# Side-chain edits in a minibinder against a Treponema lipoate–protein ligase

The surface that this binder covers is formed by the target's strands, their adjoining loops and one side of a helix, and it mixes exposed aromatic rings with charged side chains. The target is a lipoate–protein ligase, or possibly one domain of it, from an unclassified Treponema. All structures and outcomes described here are computed predictions, and none has been checked by experiment.

Target sequence: MKVSSVTKPPGCKLIRVDAEIVDSVLVSLSVRGDFFAIPEEGFDRMEARFAGTRVEDLARRFDELAAEEGVEPYGITGEGLAFAVGAAIDGTRI

Starting binder, 87 residues: GKSIADILIERYPINTWIEDGNIYAFFYLNKDRALLFRVDKDGNVVYLGESKPREYKPDDEEEVRAALDSLTDKNLEIILKALEKAQ

Modelled complex:
Amino acid sequence: MKVSSVTKPPGCKLIRVDAEIVDSVLVSLSVRGDFFAIPEEGFDRMEARFAGTRVEDLARRFDELAAEEGVEPYGITGEGLAFAVGAAIDGTRI
Amino acid sequence: GKSIADILIERYPINTWIEDGNIYAFFYLNKDRALLFRVDKDGNVVYLGESKPREYKPDDEEEVRAALDSLTDKNLEIILKALEKAQ
């Protein structure tokens, strides 16, 4: 299923997500917003590597990938991203 | 004369927020380059780095002015000098 949201999670900037999810596993995740991540190429690699992640593990996976790719996020957190994806799932279900 | 805040607002699109008493501001040099600064609780300006913004979304002038008016002229001068050097 394809889901999207625009939210301002606690402690975060505005986060825009577009995701494809099958059986609670992310097939893809696109993350945009007025947050800041240094370096941008590292965040691009993180974004691609969310594929295969279970939705319930997203907050932890964000932190792991940031460390592995050497990315410093500002205005976005793993919990915030998980919140945004959760909102996207809930907003898509009527 | 123009204040340093006036100069910054006229010259750069700006995005700001407050987190844990710190003021964060990033200044767009263009749609692909922005510089991020933090002014901490003690009033120190920290240059955090340059990156490509994930979305071009400058704040409204009123929001930016409210944030910048809480900063000292010394803070704003440090930021302005760094921005001029990066161009």

Each round edits the parent, the best design so far. Edited residues always belong to the binder.

## Round 1: threonine in place of Ser51, aspartate in place of Glu55

Ser51, on the fourth strand, touches the target's Phe36 and hydrogen-bonds to its Ala37 backbone. Glu55, in the following loop, pairs with the target's Arg16 and bonds to its Gly33 backbone. If tested, this variant should come out far behind the parent. No reliable pose emerges. Threonine's branch or aspartate's shorter reach could be responsible.

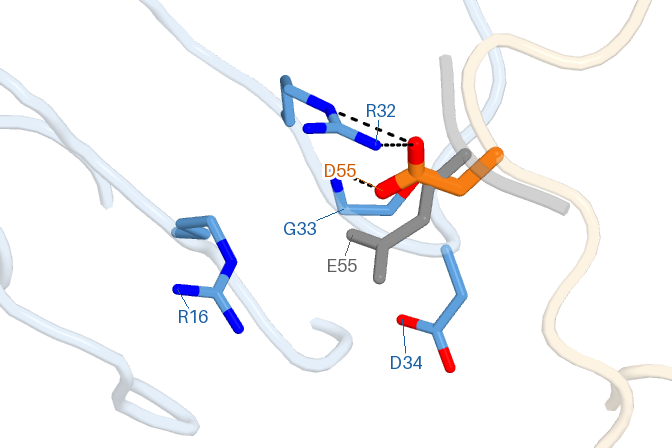
Aspartate in place of Glu55 near the target's Arg16, Arg32, Gly33 and Asp34, with the old side chain gray, the new one orange and target residues blue. Dashes in these pictures mark polar contacts in a single prediction; a bond that most other predictions lack is treated as absent in the text.

## Round 2: leucine in place of Lys52

The loop residue Lys52 rests against Glu40 of the target's helix. Following the edit, the target is expected to be bound less well than by the parent. The binder cannot be placed with confidence, perhaps because leucine offers this acidic surface no complementary charge.

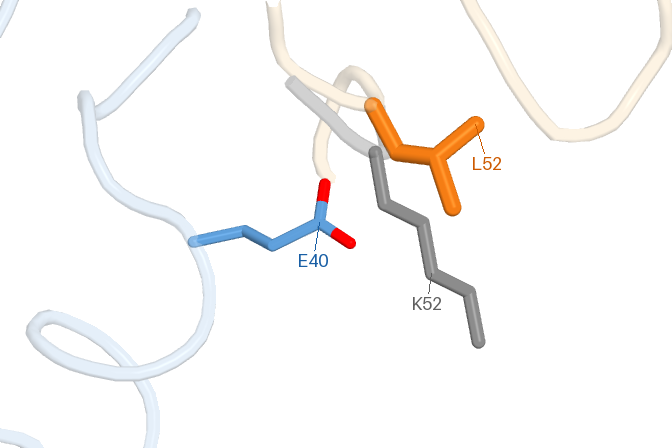
Leucine in place of Lys52, with the target's Glu40.

## Round 3: arginine in place of Lys57

Further along that loop, Lys57 lies against the target's Leu14 and Asp34. Our model suggests that arginine enhances recognition of the target. It forms a salt bridge with Asp34, probably because its broad guanidinium group meets the carboxylate more readily. This design becomes the parent.

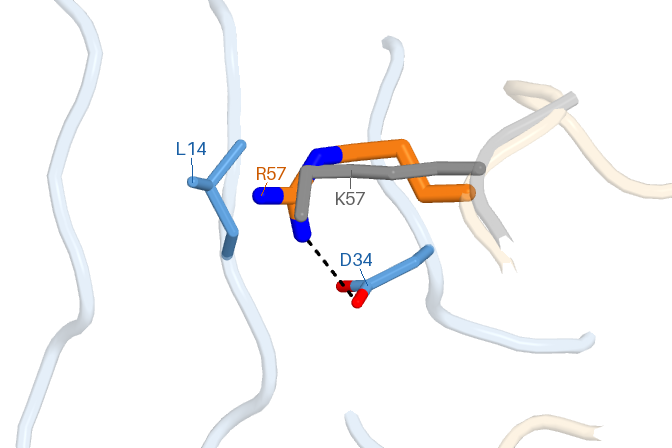
Arginine in place of Lys57, with the target's Leu14 and Asp34.

## Round 4: lysine in place of Asp32

The binder's Asp32 sits in a loop and has no lasting contact with the target. For binding, the charge reversal presumably makes the design inferior to the parent. Lysine finds no steady partner either, so contacts do not explain the loss.

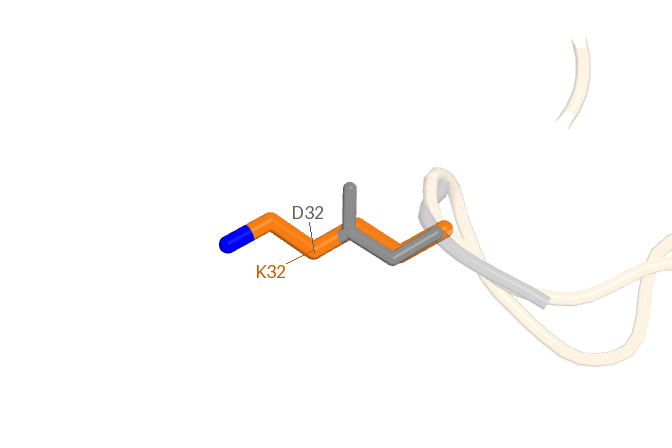
Lysine in place of Asp32, with no target residue near enough to draw.

## Round 5: methionine in place of Phe26, histidine in place of Arg57

Phe26, on the second strand, touches the target's Asp34 and Phe36, while Arg57 pairs with that same aspartate. The computed outcome against the parent is strongly negative for binding. Methionine retains only Phe36, and histidine exchanges the salt bridge for a hydrogen bond. Losing either the phenyl ring or the full positive charge may account for the decline.

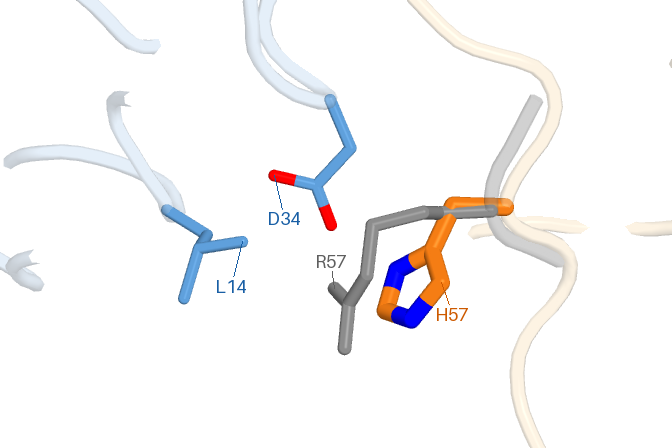
Histidine in place of Arg57, with the target's Leu14 and Asp34.

## Round 6: glutamate in place of Asp6, valine in place of Ala25

Neither Asp6, in the first helix, nor Ala25, on the second strand, consistently touches the target. After these edits, the modelled interface is plausibly more stable. The new residues also stay clear, but the binder's Asn15 and Tyr28 now meet the target's Phe36, and its Leu36 meets the target's Ile38. Meanwhile, the binder's Phe26 leaves the target's Asp34 and its Ser51 leaves Phe36. The sheet may have settled differently, although neither edit can be credited alone. Both are carried forward.

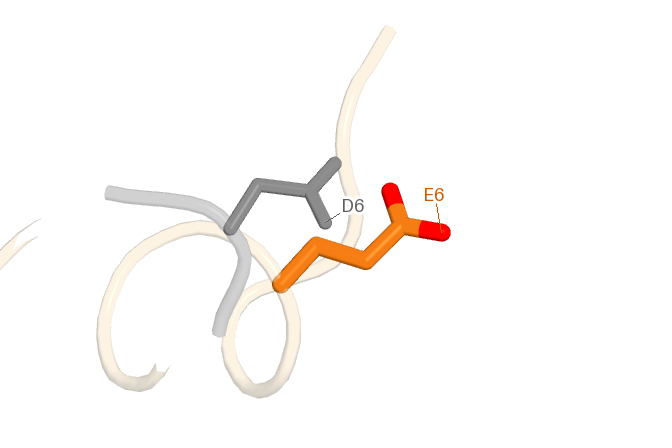
Glutamate in place of Asp6, with no target residue near enough to draw.

## Round 7: serine in place of Lys52

In the new parent, Lys52 still leans on the target's Glu40. If the serine variant is tested, it should fall far behind. It bonds to Glu40 through its backbone, but the side-chain packing is gone. Taken with leucine, this suggests that the site prefers a long, positive residue.

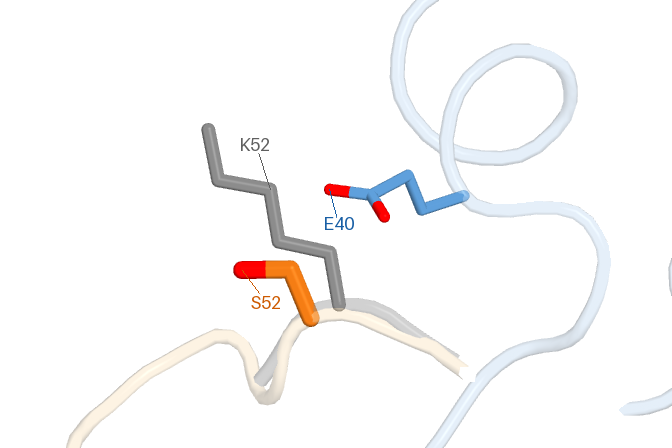
Serine in place of Lys52, with the target's Glu40.

## Round 8: isoleucine in place of Tyr28, tyrosine in place of Pro53

Tyr28, on the second strand, and Pro53, in the loop, both touch the target's Phe36. Following these edits, predicted binding is much weaker than the parent's. Isoleucine makes no steady contact, and the new tyrosine lies against the target's Glu40 instead. The binder's first strand also loses contacts, including a backbone bond to the target's Lys13. Uncovering part of Phe36 is a likely cost.

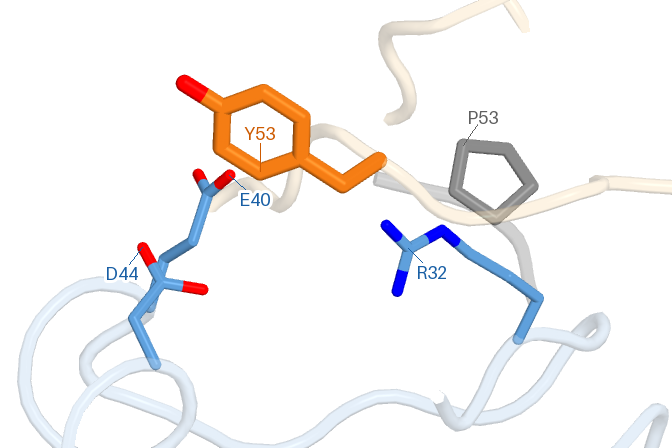
Tyrosine in place of Pro53, with the old binder overlaid on the new pose and the target's Arg32, Glu40 and Asp44.

## Round 9: asparagine in place of Glu55

Glu55 holds the target's Gly33 backbone through both its own backbone and its side chain. Our model suggests that asparagine greatly hinders recognition. The bond between backbones survives, but the side chain now bonds to the target's Asp34, while the binder's Asn15 loses its bond to that side chain. Since the aspartate variant also fared badly, glutamate's length may matter, and not just its charge.

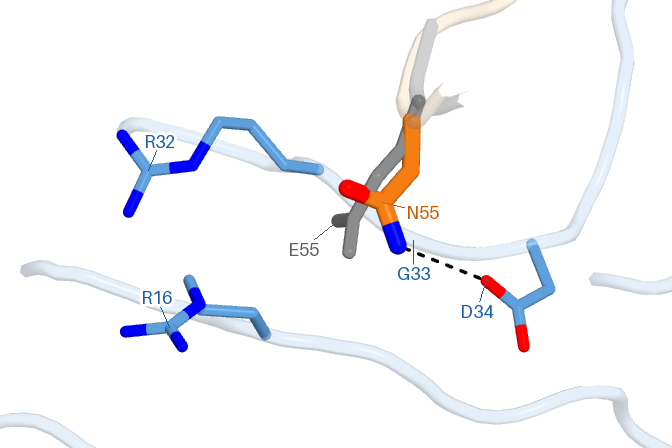
Asparagine in place of Glu55, with the target's Arg16, Arg32, Gly33 and Asp34.

## Round 10: arginine in place of Asn15, glycine in place of Arg54

Asn15, on the first strand, hydrogen-bonds to the target's Lys13 and Asp34 and touches its Phe36. The loop's Arg54 lies against the target's Phe35 and Phe43, bonds to its Val31 backbone and pairs with its Glu40, Asp44 and Glu47. In terms of binding, these edits presumably make the design far inferior to the parent. No dependable pose remains. Removing so well-connected an arginine is an obvious suspect, but placing another beside Lys13 could also hurt.

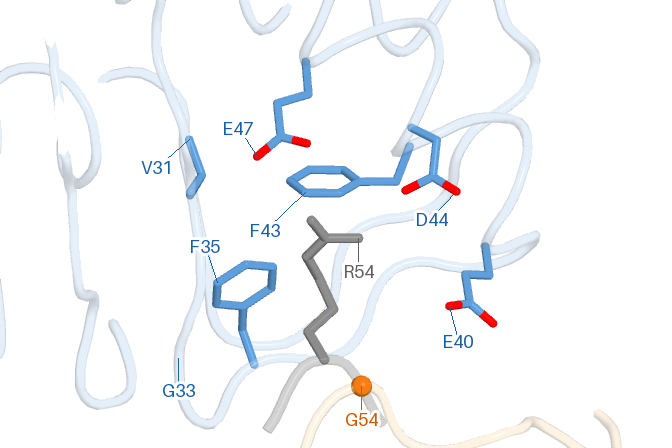
Glycine in place of Arg54, with the target's Phe35, Phe43, Glu40, Asp44 and Glu47.

## Round 11: phenylalanine in place of Tyr28, glycine in place of Pro53

Both original residues border the target's Phe36. Computed against the parent, the outcome is heavily negative for binding. Phenylalanine preserves its contact, whereas glycine gives it up and makes a backbone bond to the target's Glu40. The neighbouring Arg54 loses its bond to the target's Val31. Proline may hold this loop in shape, though the missing tyrosine hydroxyl could contribute.

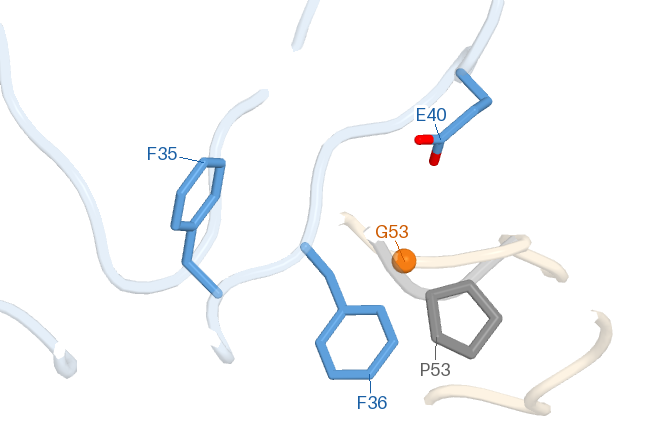
Glycine in place of Pro53, with the target's Phe35, Phe36 and Glu40.

## Round 12: phenylalanine in place of Glu19

Glu19, on the first strand, only grazes the target's Gly11. With phenylalanine there, the modelled interface is plausibly more stable. The ring settles against Gly11, although the binder's Asn15 loses a hydrogen bond to the target's Asp34. Glycine leaves its backbone exposed, which probably suits a flat ring better than a carboxylate. This design becomes the parent.

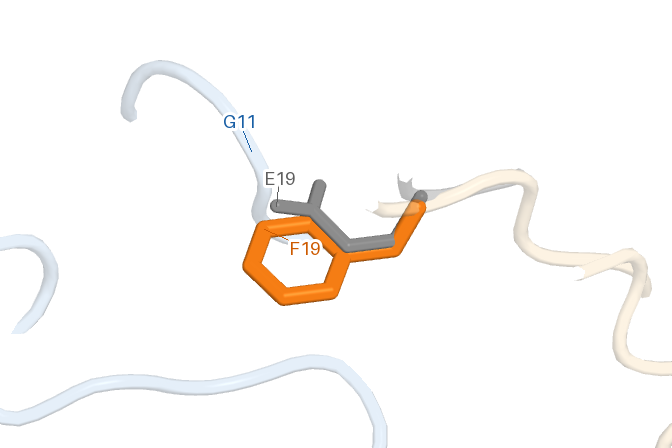
Phenylalanine in place of Glu19, with the target's Gly11.

## Round 13: lysine in place of Leu36, tryptophan in place of Gly49

The binder's Leu36, on the third strand, nestles among the target's Phe36, Ile38 and Tyr74. Gly49, on the fourth, just brushes Ile38. If tested, this pair should finish well behind the parent, by a large margin. No trustworthy pose is found. A charge in this hydrophobic patch, or a bulky ring where there was no side chain, could each disrupt it.

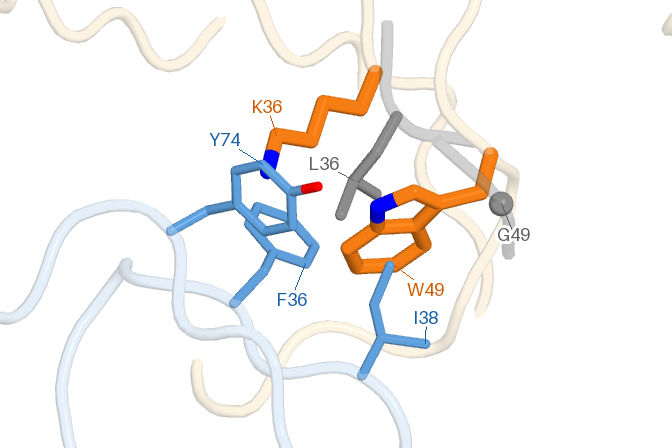
Lysine in place of Leu36 and tryptophan in place of Gly49, with the target's Phe36, Ile38 and Tyr74.

## Round 14: isoleucine in place of Asn15, leucine in place of Gly49

Asn15 bonds to the target's Lys13 and Asp34 backbone and touches its Phe36, while Gly49 sits just beside its Ile38. Following these edits, the target is expected to be bound far less well. The pose is again uncertain. Isoleucine cannot reproduce the amide's hydrogen bonds, and leucine may crowd the interface; the two effects cannot be separated.

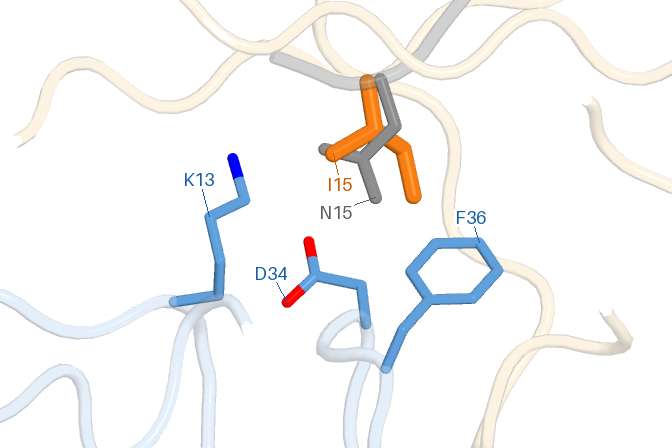
Isoleucine in place of Asn15, with the target's Lys13, Asp34 and Phe36.

## Round 15: tryptophan in place of Leu36

The binder's Leu36 touches the target's Phe36, Ile38 and Tyr74. Our model suggests that tryptophan severely impairs recognition. It keeps both aromatic partners but loses Ile38. The binder's Phe26 also parts from Tyr74, and its Asn15 from Phe36. The indole is probably too large, so fit appears to matter as well as hydrophobicity.

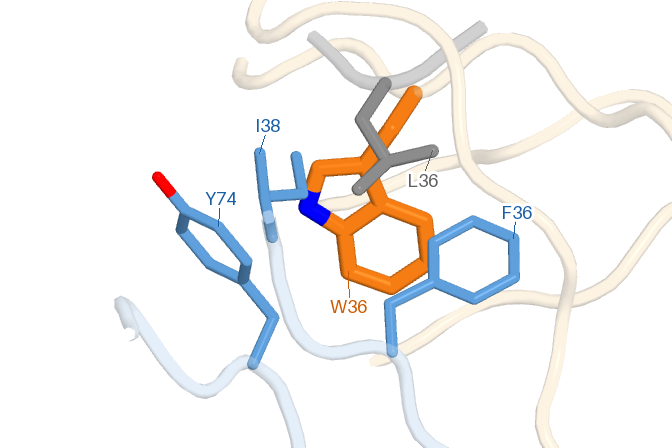
Tryptophan in place of Leu36, with the target's Phe36, Ile38 and Tyr74.

## Round 16: glutamine in place of Phe19, valine in place of Arg57

Phe19 covers the target's Gly11, and Arg57 touches its Leu14 and pairs with its Asp34. These edits presumably leave the design an inferior binder to the parent. Glutamine scarcely reaches Gly11, valine scarcely reaches Asp34, and the binder's Glu55 loses its backbone bond to the target's Gly33. Both edits remove contacts that accompanied earlier gains, so both may contribute.

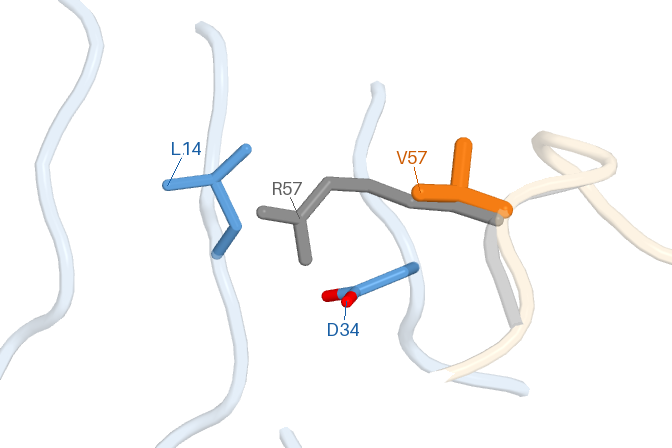
Valine in place of Arg57, with the target's Leu14 and Asp34.

## Round 17: asparagine in place of Trp17

Trp17, on the first strand, lies against the target's Lys13, Tyr74 and Gly75 and bonds to its Gly11 backbone. The computed effect on binding, relative to the parent, is sharply negative. The pose shifts: Asn17 takes over Asn15's partners, the binder's Ile18 replaces Thr16 in bonding to Lys13, and Phe19 moves onto Lys13 and Tyr74. The strand seems to slip by two residues, suggesting that the indole fixes its register.

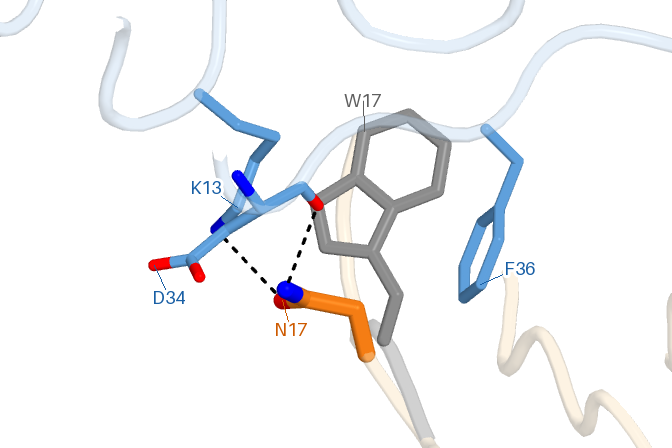
Asparagine in place of Trp17, with the old binder overlaid on the new pose and the target's Lys13, Asp34 and Phe36.

## Round 18: phenylalanine in place of Tyr28, glutamine in place of Leu48

Tyr28 touches the target's Phe36, and Leu48, on the fourth strand, its Tyr74. After these edits, the modelled interface is plausibly less stable. Both contacts persist, and glutamine adds a hydrogen bond to Tyr74. That bond may not repay the loss of a nonpolar side chain, although phenylalanine, never tried alone at 28, could share the blame.

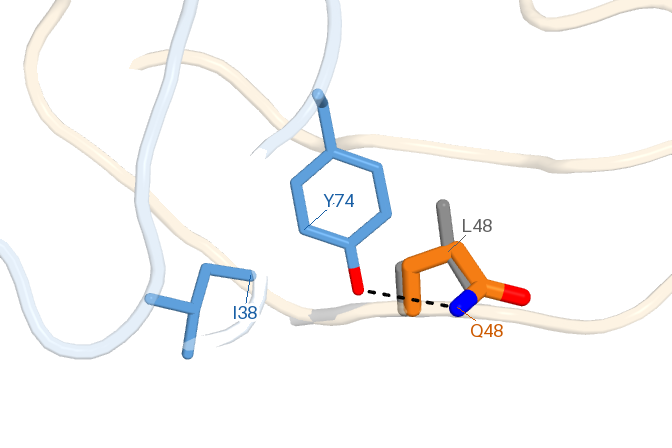
Glutamine in place of Leu48, with the target's Ile38 and Tyr74.

## Round 19: arginine in place of Lys52

Lys52 lies along the target's Glu40. If arginine is tested, it should come out about level with the parent. It keeps that contact and adds a salt bridge to the target's Asp44 without evident benefit. Either long, positive side chain seems to serve, and the parent is retained.

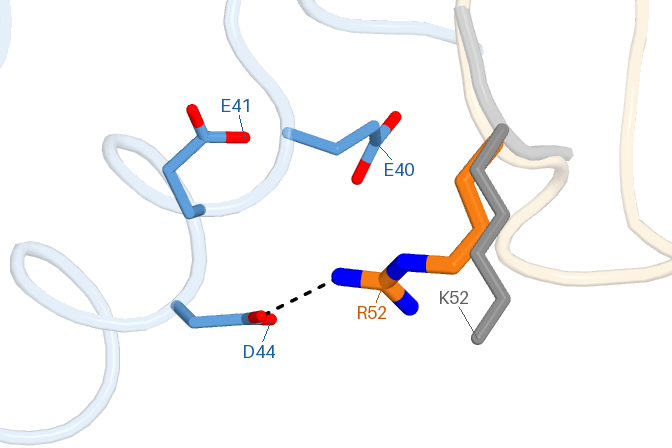
Arginine in place of Lys52, with the target's Glu40, Glu41 and Asp44.

## The resulting design

The best design comes from round 12, with glutamate in place of Asp6, phenylalanine in place of Glu19, valine in place of Ala25 and arginine in place of Lys57. It is predicted to bind far better than the starting design, with a confidently modelled interface.

Its sequence: GKSIAEILIERYPINTWIFDGNIYVFFYLNKDRALLFRVDKDGNVVYLGESKPREYRPDDEEEVRAALDSLTDKNLEIILKALEKAQ

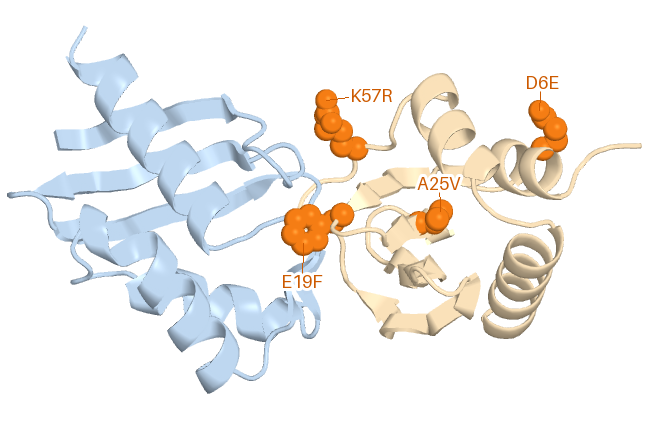
The whole complex, with the target pale blue, the binder pale orange and side chains that differ from the start as orange spheres.

## What this target wants from a binder

The predictions favor a closely fitted nonpolar face over the target's Phe36, Ile38 and Tyr74. The binder's Leu36 is central, surrounded by Phe26, Tyr28, Leu48 and Pro53. On the binder's first strand, they favor tryptophan at 17, an aromatic ring at 19 over the target's Gly11, and probably a small amide at 15.

In the binder's loop, the preferred pattern is lysine or arginine at 52 beside the target's Glu40, arginine at 54 against its acidic helix, glutamate at 55 by its Gly33 and Arg16, and arginine at 57 for its Asp34. Support for positions 15, 26, 28, 48, 53 and 54 rests on contacts and paired edits only. Glu6 and Val25 are favored together, apparently acting indirectly.

The predictions argue against oversized residues at binder position 36, a small polar one at 17, shortening 55, removing the charge at 52 or reversing it at 32, and, less certainly, enlarging Gly49. An extra hydrogen bond or salt bridge does not by itself improve predicted binding.